# Side-chain substitutions in a minibinder against a ribonuclease P protein

A phenylalanine, set on a helix rich in lysines, stands out at this site on the ribonuclease P protein component of Cyclobacterium. The binder is a 63-residue miniprotein that faces the site with two helices. Nothing here is measured in an assay: all structures and effects on binding are computed predictions.

Target sequence: MRNCKFSKDERLHSKKSIKELFDKGSSFFLYPFKVICLDQEAAAENQILVSVSKRKLRKAVHRNYIKRRVKEAYRLNKFLLEEPGVTKKLIALVYVSQELMGYHKIEPKVKKILQKIPKAKFPKNE

Starting binder sequence: EEEEEEEFIKAIIKFFLRDLSEFGISVRDAKDETLDILENIDEDDEETEKEVEKVFYEVVKSL

This is the structural model for those sequences.
Amino acid sequence: MRNCKFSKDERLHSKKSIKELFDKGSSFFLYPFKVICLDQEAAAENQILVSVSKRKLRKAVHRNYIKRRVKEAYRLNKFLLEEPGVTKKLIALVYVSQELMGYHKIEPKVKKILQKIPKAKFPKNE
Amino acid sequence: EEEEEEEFIKAIIKFFLRDLSEFGISVRDAKDETLDILENIDEDDEETEKEVEKVFYEVVKSL
Repeated sequence: MRNCKFSKDERLHSKKSIKELFDKGSSFFLYPFKVICLDQEAAAENQILVSVSKRKLRKAVHRNYIKRRVKEAYRLNKFLLEEPGVTKKLIALVYVSQELMGYHKIEPKVKKILQKIPKAKFPKNE
Repeated sequence: EEEEEEEFIKAIIKFFLRDLSEFGISVRDAKDETLDILENIDEDDEETEKEVEKVFYEVVKSL
């Protein structure tokens, strides 16, 4: 059974963890996202931060619309990160499009990102 | 405490400055992108904005 809950422990909010993600993390681009990722062997859960650039979407209501859809897509597809032997990750998804994408456009992109993350090699946070 | 805050902010700023072309941003935009990250962790108060401005200029000056 897939766990579709998105708990507070799965939100990346620790200043230390964010510092290490941005210091040591490796990135790739999959439109409309810039993805930053770092392996976190000691973590109990994967942790994700979703950001939407004010430069691209100037109205807060539009940024919150995107954030909600991205978080929903993550919640429903994060099981892709939970394969045996896959190290827990710190993840940032930075939305860099001016397009106000609906869920049906966002979800496939998030799913593809989550499929790619376990197969890639990222720096370890130790 | 203040050093931890500065180092955390500095890491974010340096990341965006390292990847300007990939994000399609200018040097000045890196400051705003950093503020966007901080908003997602509820660190967007006035004192933090002043700290980001200070750290941003220190980092850019050292380039």

Each round makes substitutions in the template, the best binder design up to that point.

## Round 1: Asp29Glu

Asp29, on binder helix 2, lies against target Arg55 and forms a salt bridge with it. Predicted binding by the Asp29Glu variant resembles that of the template, which stays unchanged. Glutamate makes the same contacts, suggesting that the flexible arginine accommodates either length of acid.

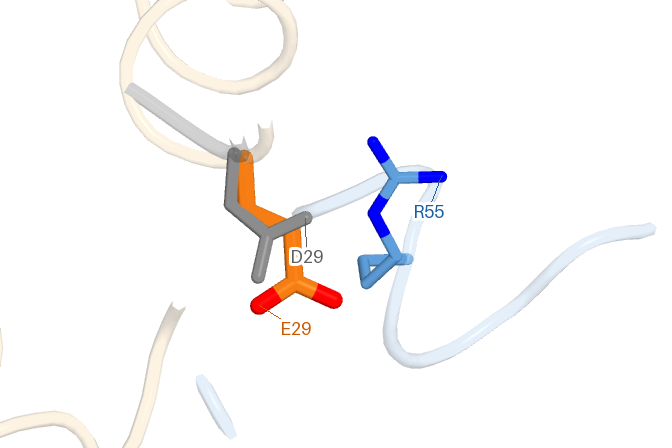
Asp29Glu beside target Arg55, with the old side chain gray, the new one orange and the target blue. Here and below, any dashes link polar atoms that lie close in one sampled model; some don't hold up in repeat predictions, and the text doesn't count them.

## Round 2: Asp36Glu

Asp36, on binder helix 2, rests on target Lys54 and hydrogen-bonds to its backbone. Asp36Glu leaves the binder's modelled hold on the target tighter, and is carried forward. Glutamate packs against target Arg63 and forms salt bridges with Arg63 and Lys67. Its extra methylene probably brings the carboxylate within reach of both positive charges.

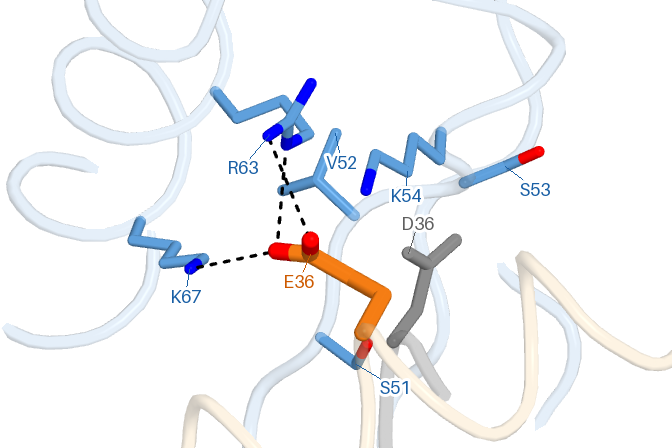
Asp36Glu with target Lys54, Arg63 and Lys67.

## Round 3: Glu33Asp

Glu33, on binder helix 2, hydrogen-bonds to Ser53 and the backbone of Lys54 and Arg55 in a target loop. With Glu33Asp, predicted binding weakens greatly, so glutamate stays. Aspartate still bonds to target Ser53 but seems too short to reach the loop backbone. Elsewhere, binder Glu22 loses its contacts with target Phe29 and Lys34.

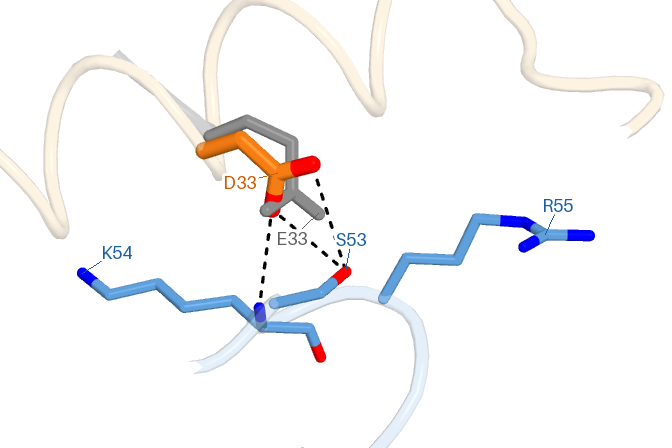
Glu33Asp with target Ser53, Lys54 and Arg55.

## Round 4: Ala11Ser, Asp19Asn and Phe23Leu

On binder helix 1, Ala11 touches target Lys19, Asp19 forms a salt bridge with target Lys34, and Phe23 lies against target Lys34, Val94 and Val96. Of the template and the variant carrying Ala11Ser, Asp19Asn and Phe23Leu, the better predicted binder is the variant, which becomes the template.

Ser11 adds a hydrogen bond to target Asp23, and Asn19 hydrogen-bonds to target Lys34. Leu23 stays against target Lys34 and Val96 while its backbone bonds to Lys56. Binder Arg18 also gains a bond to the backbone of target Phe22. The added hydrogen bonds may account for the gain, but no single substitution can be credited.

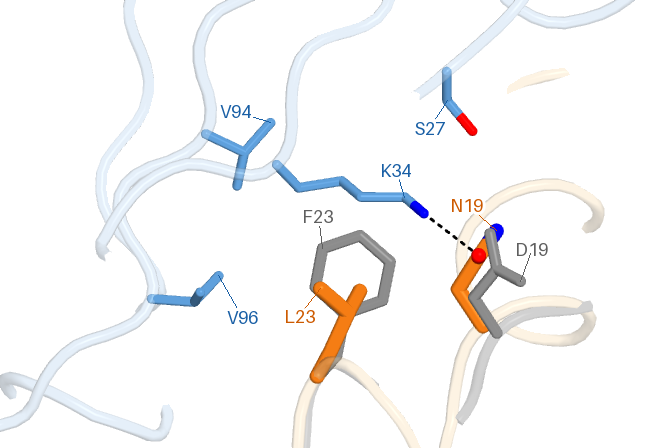
Phe23Leu and Asp19Asn with target Ser27, Lys34, Val94 and Val96.

## Round 5: Ile25Ser

Ile25, in the loop between the two binder helices, leans on target Arg55. The Ile25Ser variant is expected to bind less tightly than the template and is set aside. Serine makes no lasting target contact, and binder Glu33 loses its bonds to the backbone of target Lys54 and Arg55. Isoleucine's bulk may help keep those neighbouring groups aligned.

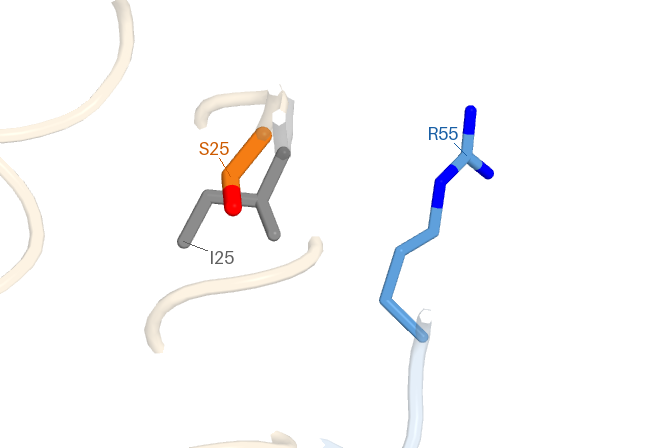
Ile25Ser beside target Arg55.

## Round 6: Glu33Ala, Glu36Asp and Ile37Leu

On binder helix 2, Glu33 bonds to the target loop from Ser53 to Arg55, Glu36 pairs with target Arg63 and Lys67, and Ile37 touches target Leu49. Computed binding by the variant with Glu33Ala, Glu36Asp and Ile37Leu trails that of the template, and none is kept.

Ala33 only grazes target Ser53, Asp36 trades its salt bridges for hydrogen bonds to the target loop, and Leu37 meets target Phe22, Leu49 and Ser51. Losing both long acids is the likely cost, in line with rounds 2 and 3; the effect of leucine itself is unresolved.

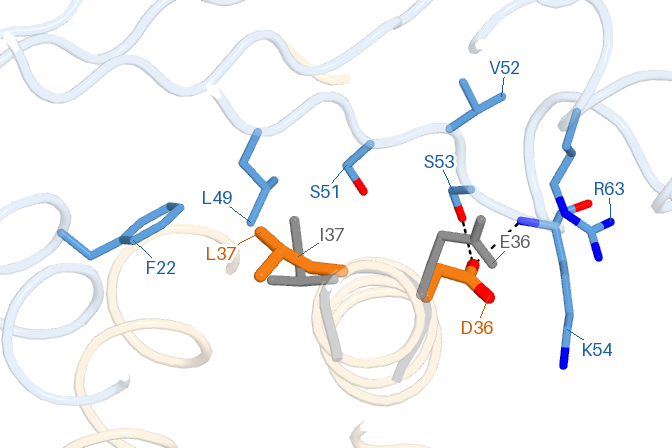
Glu36Asp and Ile37Leu with target Phe22, Leu49, Ser53, Lys54 and Arg63.

## Round 7: Phe8Met

Phe8, on binder helix 1, sits against Lys15 and Ile18 of a target helix. Phe8Met leaves the predicted hold tighter and joins the template. Methionine touches the same two residues, while binder Glu4 gains contact with target Lys15 and a bond to the backbone of Lys16. A flexible, unbranched side chain may let the helices settle together better than a rigid ring does.

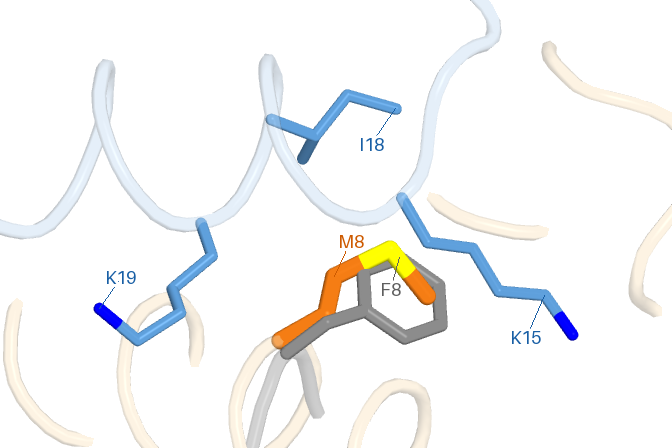
Phe8Met with target Lys15, Ile18 and Lys19.

## Round 8: Asp32Glu

Asp32, on binder helix 2, just brushes target Lys54. With Asp32Glu, modelled binding holds steady, and aspartate remains. Glutamate forms a salt bridge with that lysine, but the cost of shedding water and ordering two flexible side chains may cancel the benefit.

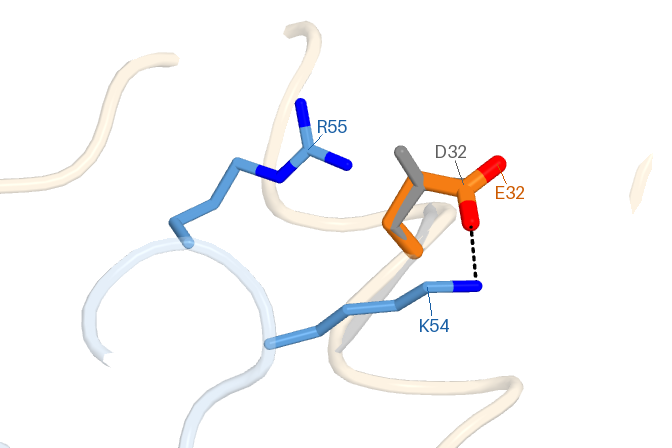
Asp32Glu with target Lys54 and Arg55.

## Round 9: Glu4Gly

Glu4, early in binder helix 1, touches target Lys15 and bonds to the backbone of Lys16. Of the template and the Glu4Gly variant, neither is predicted to be the better binder, so the template stands. Glycine has only marginal contact with target Lys15, implying that the glutamate's contacts add little and are unlikely to explain round 7.

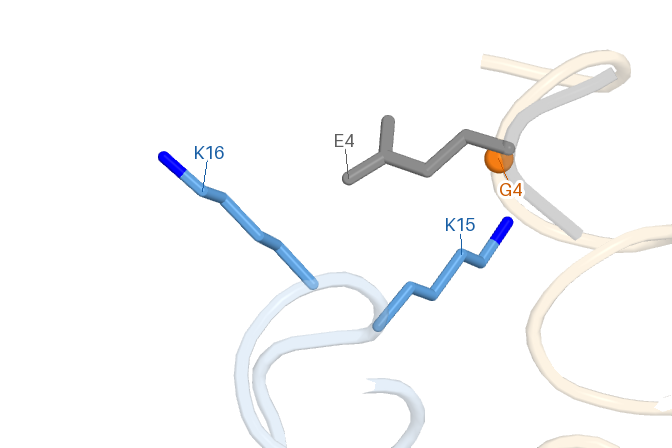
Glu4Gly with target Lys15 and Lys16.

## Round 10: Ile12Met, Asp29Glu and Asp44Leu

Ile12, on binder helix 1, packs against target Ile18 and Phe22. Binder Asp29 pairs with target Arg55, and Asp44, in a binder loop, has no regular target partner. The variant with Ile12Met, Asp29Glu and Asp44Leu is expected to bind less tightly than the template and is dropped.

The three positions keep the same contacts, but hydrogen bonds are lost from binder Leu23 to target Lys56 and from binder Glu33 to target Arg55. Asp29Glu is neutral alone in round 1, so suspicion falls on the other two, which the contacts cannot separate.

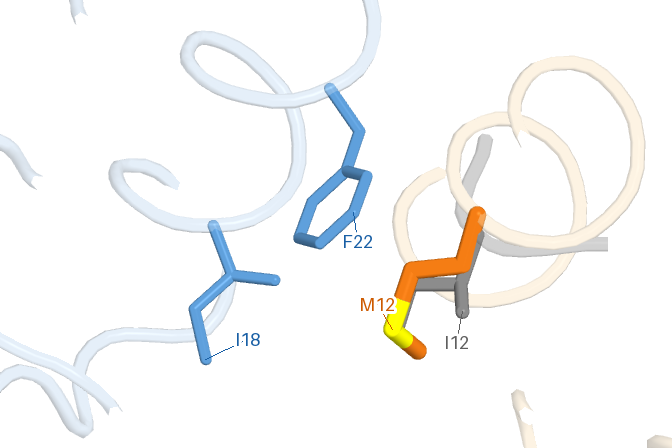
Ile12Met with target Ile18 and Phe22.

## Round 11: Asn40Tyr

Asn40, on binder helix 2, hydrogen-bonds to target Ser51, Lys67 and the backbone of Val50. Predicted binding by the Asn40Tyr variant resembles that of the template, which keeps asparagine. Tyrosine lies against target Arg11, Ile48, Leu49 and Val50, with hydrogen bonds to the first two. The broader packing apparently offsets the lost polar network.

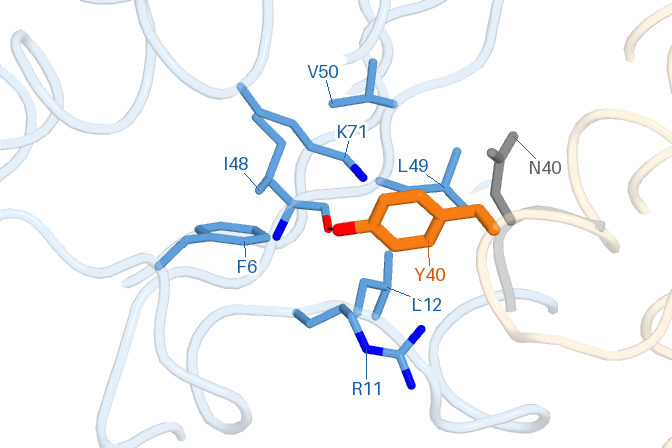
Asn40Tyr with target Arg11, Ile48, Leu49 and Val50.

## Round 12: Glu43Asp

Glu43, in a binder loop, forms a salt bridge with target Lys15. Glu43Asp leaves the computed hold as it was and is not adopted. Aspartate scarcely reaches the lysine. The bridge may be dispensable because binder Glu5 also pairs with that charge.

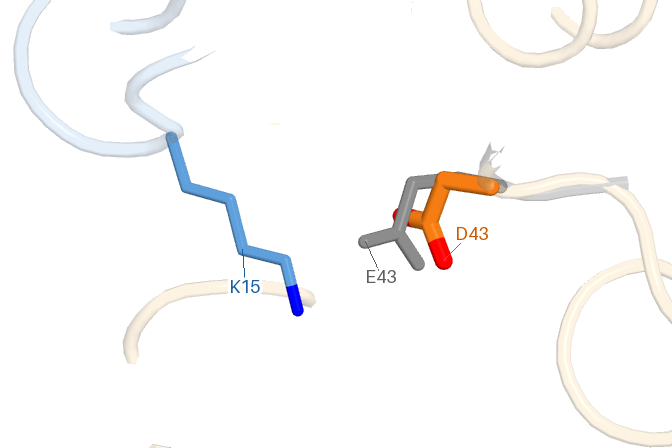
Glu43Asp beside target Lys15.

## Round 13: Glu7Asp

Glu7, on binder helix 1, rests against target Lys19. With Glu7Asp, predicted binding holds steady, and the template is retained. Aspartate preserves the contact, so length seems unimportant here.

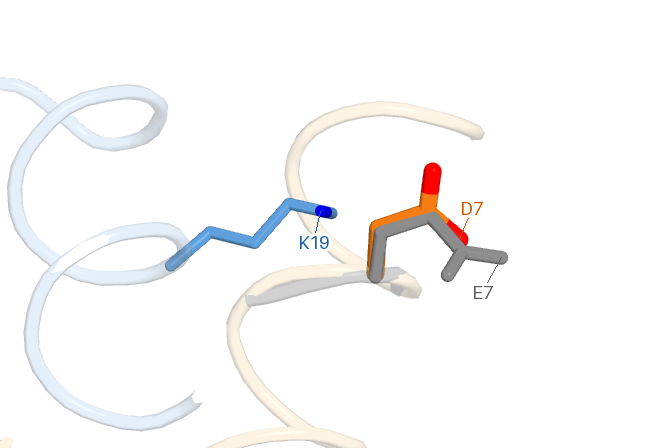
Glu7Asp beside target Lys19.

## Round 14: Arg18Gln

Arg18, on binder helix 1, hydrogen-bonds to the backbone of target Phe22. Neither the template nor the Arg18Gln variant is the better modelled binder, and arginine stays. Glutamine makes no persistent target contact, suggesting that the bond is worth little more than one to water.

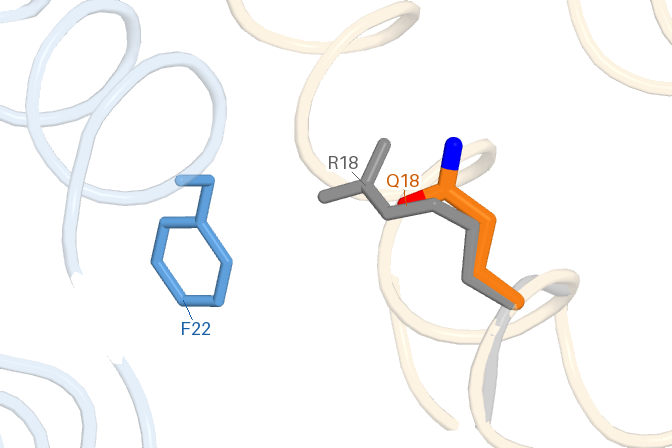
Arg18Gln beside target Phe22.

## Round 15: Glu5Asp

Glu5, on binder helix 1, packs against target Lys15 and forms a salt bridge with it. By prediction, the Glu5Asp variant may well bind as tightly as the template, which is kept. Both contacts survive, probably because lysine can adjust to the shorter acid.

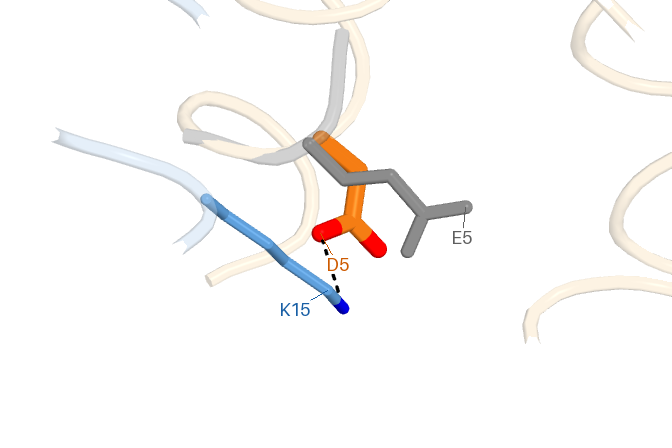
Glu5Asp beside target Lys15.

## Round 16: Ser11Glu

Ser11, on binder helix 1, touches target Lys19, though it no longer bonds to Asp23 in this template. Computed binding by the Ser11Glu variant resembles that of the template, so serine remains. Glutamate spreads over target Lys19, Phe22 and Asp23, but repulsion from the nearby aspartate may cancel the extra packing.

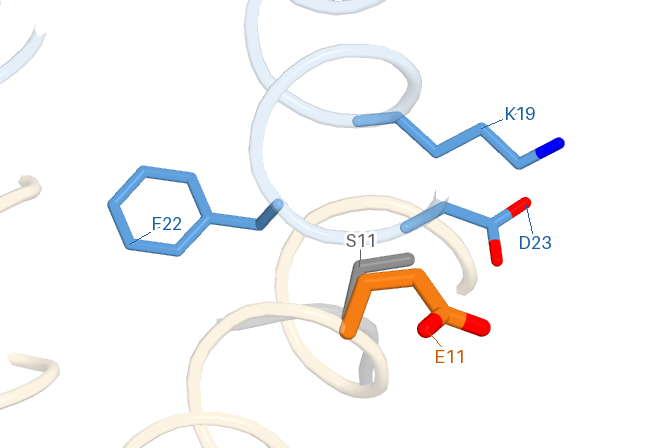
Ser11Glu with target Lys19, Phe22 and Asp23.

## Round 17: Phe15His, Glu22Lys and Glu39Asp

On binder helix 1, Phe15 packs against target Phe22, Lys34 and Ile36, while Glu22 touches target Phe29 and pairs with Lys34. Glu39, on binder helix 2, grazes target Lys67. Together, Phe15His, Glu22Lys and Glu39Asp leave the predicted hold far looser, and all are discarded.

His15 still touches target Phe22 and Ile36 and adds hydrogen bonds, Lys22 bonds to the backbone of target Ser27, and Asp39 pairs with target Lys54. However, target Lys34 loses its contacts with binder positions 15, 19 and 22. A polar ring on a hydrophobic patch and a reversed charge near a lysine are both plausible causes, but neither is tested alone.

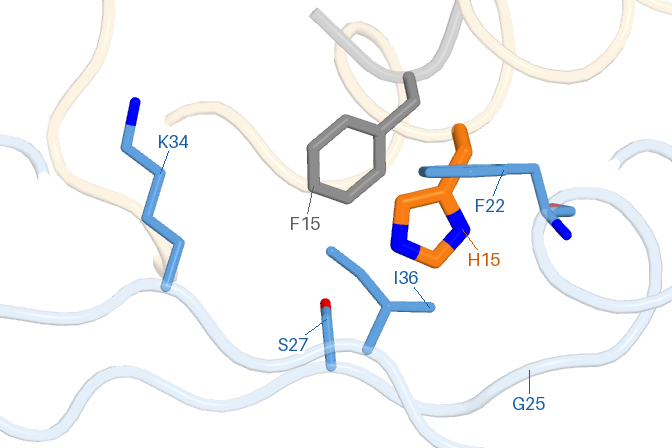
Phe15His with target Phe22, Ser27, Lys34 and Ile36.

## Round 18: Glu7Ala

Binder Glu7 still lies against target Lys19. With Glu7Ala, modelled binding holds steady, and the template is unchanged. Alanine maintains the contact, which, with round 13, suggests that this position needs neither length nor charge.

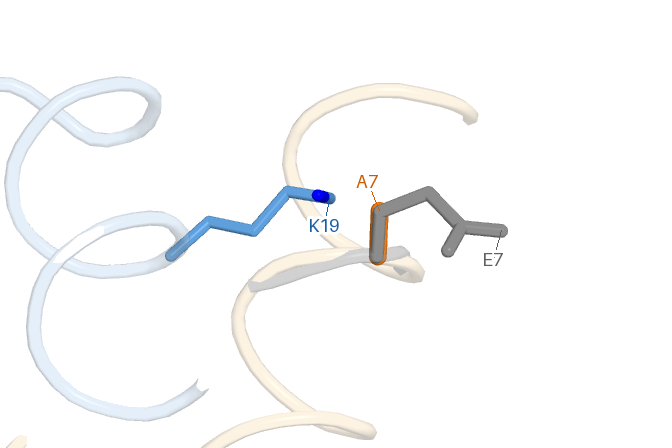
Glu7Ala beside target Lys19.

## The final design and what the target favors

The best design is the round 7 variant, carrying Phe8Met, Ala11Ser, Asp19Asn, Phe23Leu and Asp36Glu. It is predicted to bind far better than the starting design, and its interface is modelled with confidence.

Final binder sequence: EEEEEEEMIKSIIKFFLRNLSELGISVRDAKDETLEILENIDEDDEETEKEVEKVFYEVVKSL

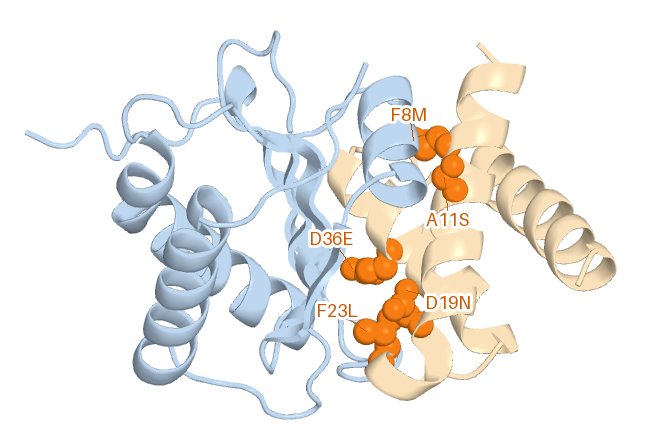
The final complex, with the target pale blue, the binder pale orange and side chains that differ from the start as orange spheres.

The predictions favor long acids at two positions on binder helix 2: Glu33, to reach the backbone of target Lys54 and Arg55, and Glu36, to pair with target Arg63 and Lys67. They also favor hydrophobic bulk at binder position 25, against target Arg55, and methionine over phenylalanine at binder position 8.

Evidence from combined substitutions is less direct. It supports keeping binder Ile12 and Phe15 on the hydrophobic patch around target Phe22, binder Glu22 near target Lys34, and binder Ser11, Asn19 and Leu23 as a set. Binder positions 4, 5, 7, 11, 18, 29, 32, 40 and 43 accept the single substitutions tried with little predicted change, so an extra contact does not by itself promise tighter binding.

The predictions argue against shortening the binder's acids at 33 and 36, placing a small polar residue at 25, or combining a polar ring at 15 with a positive charge at 22.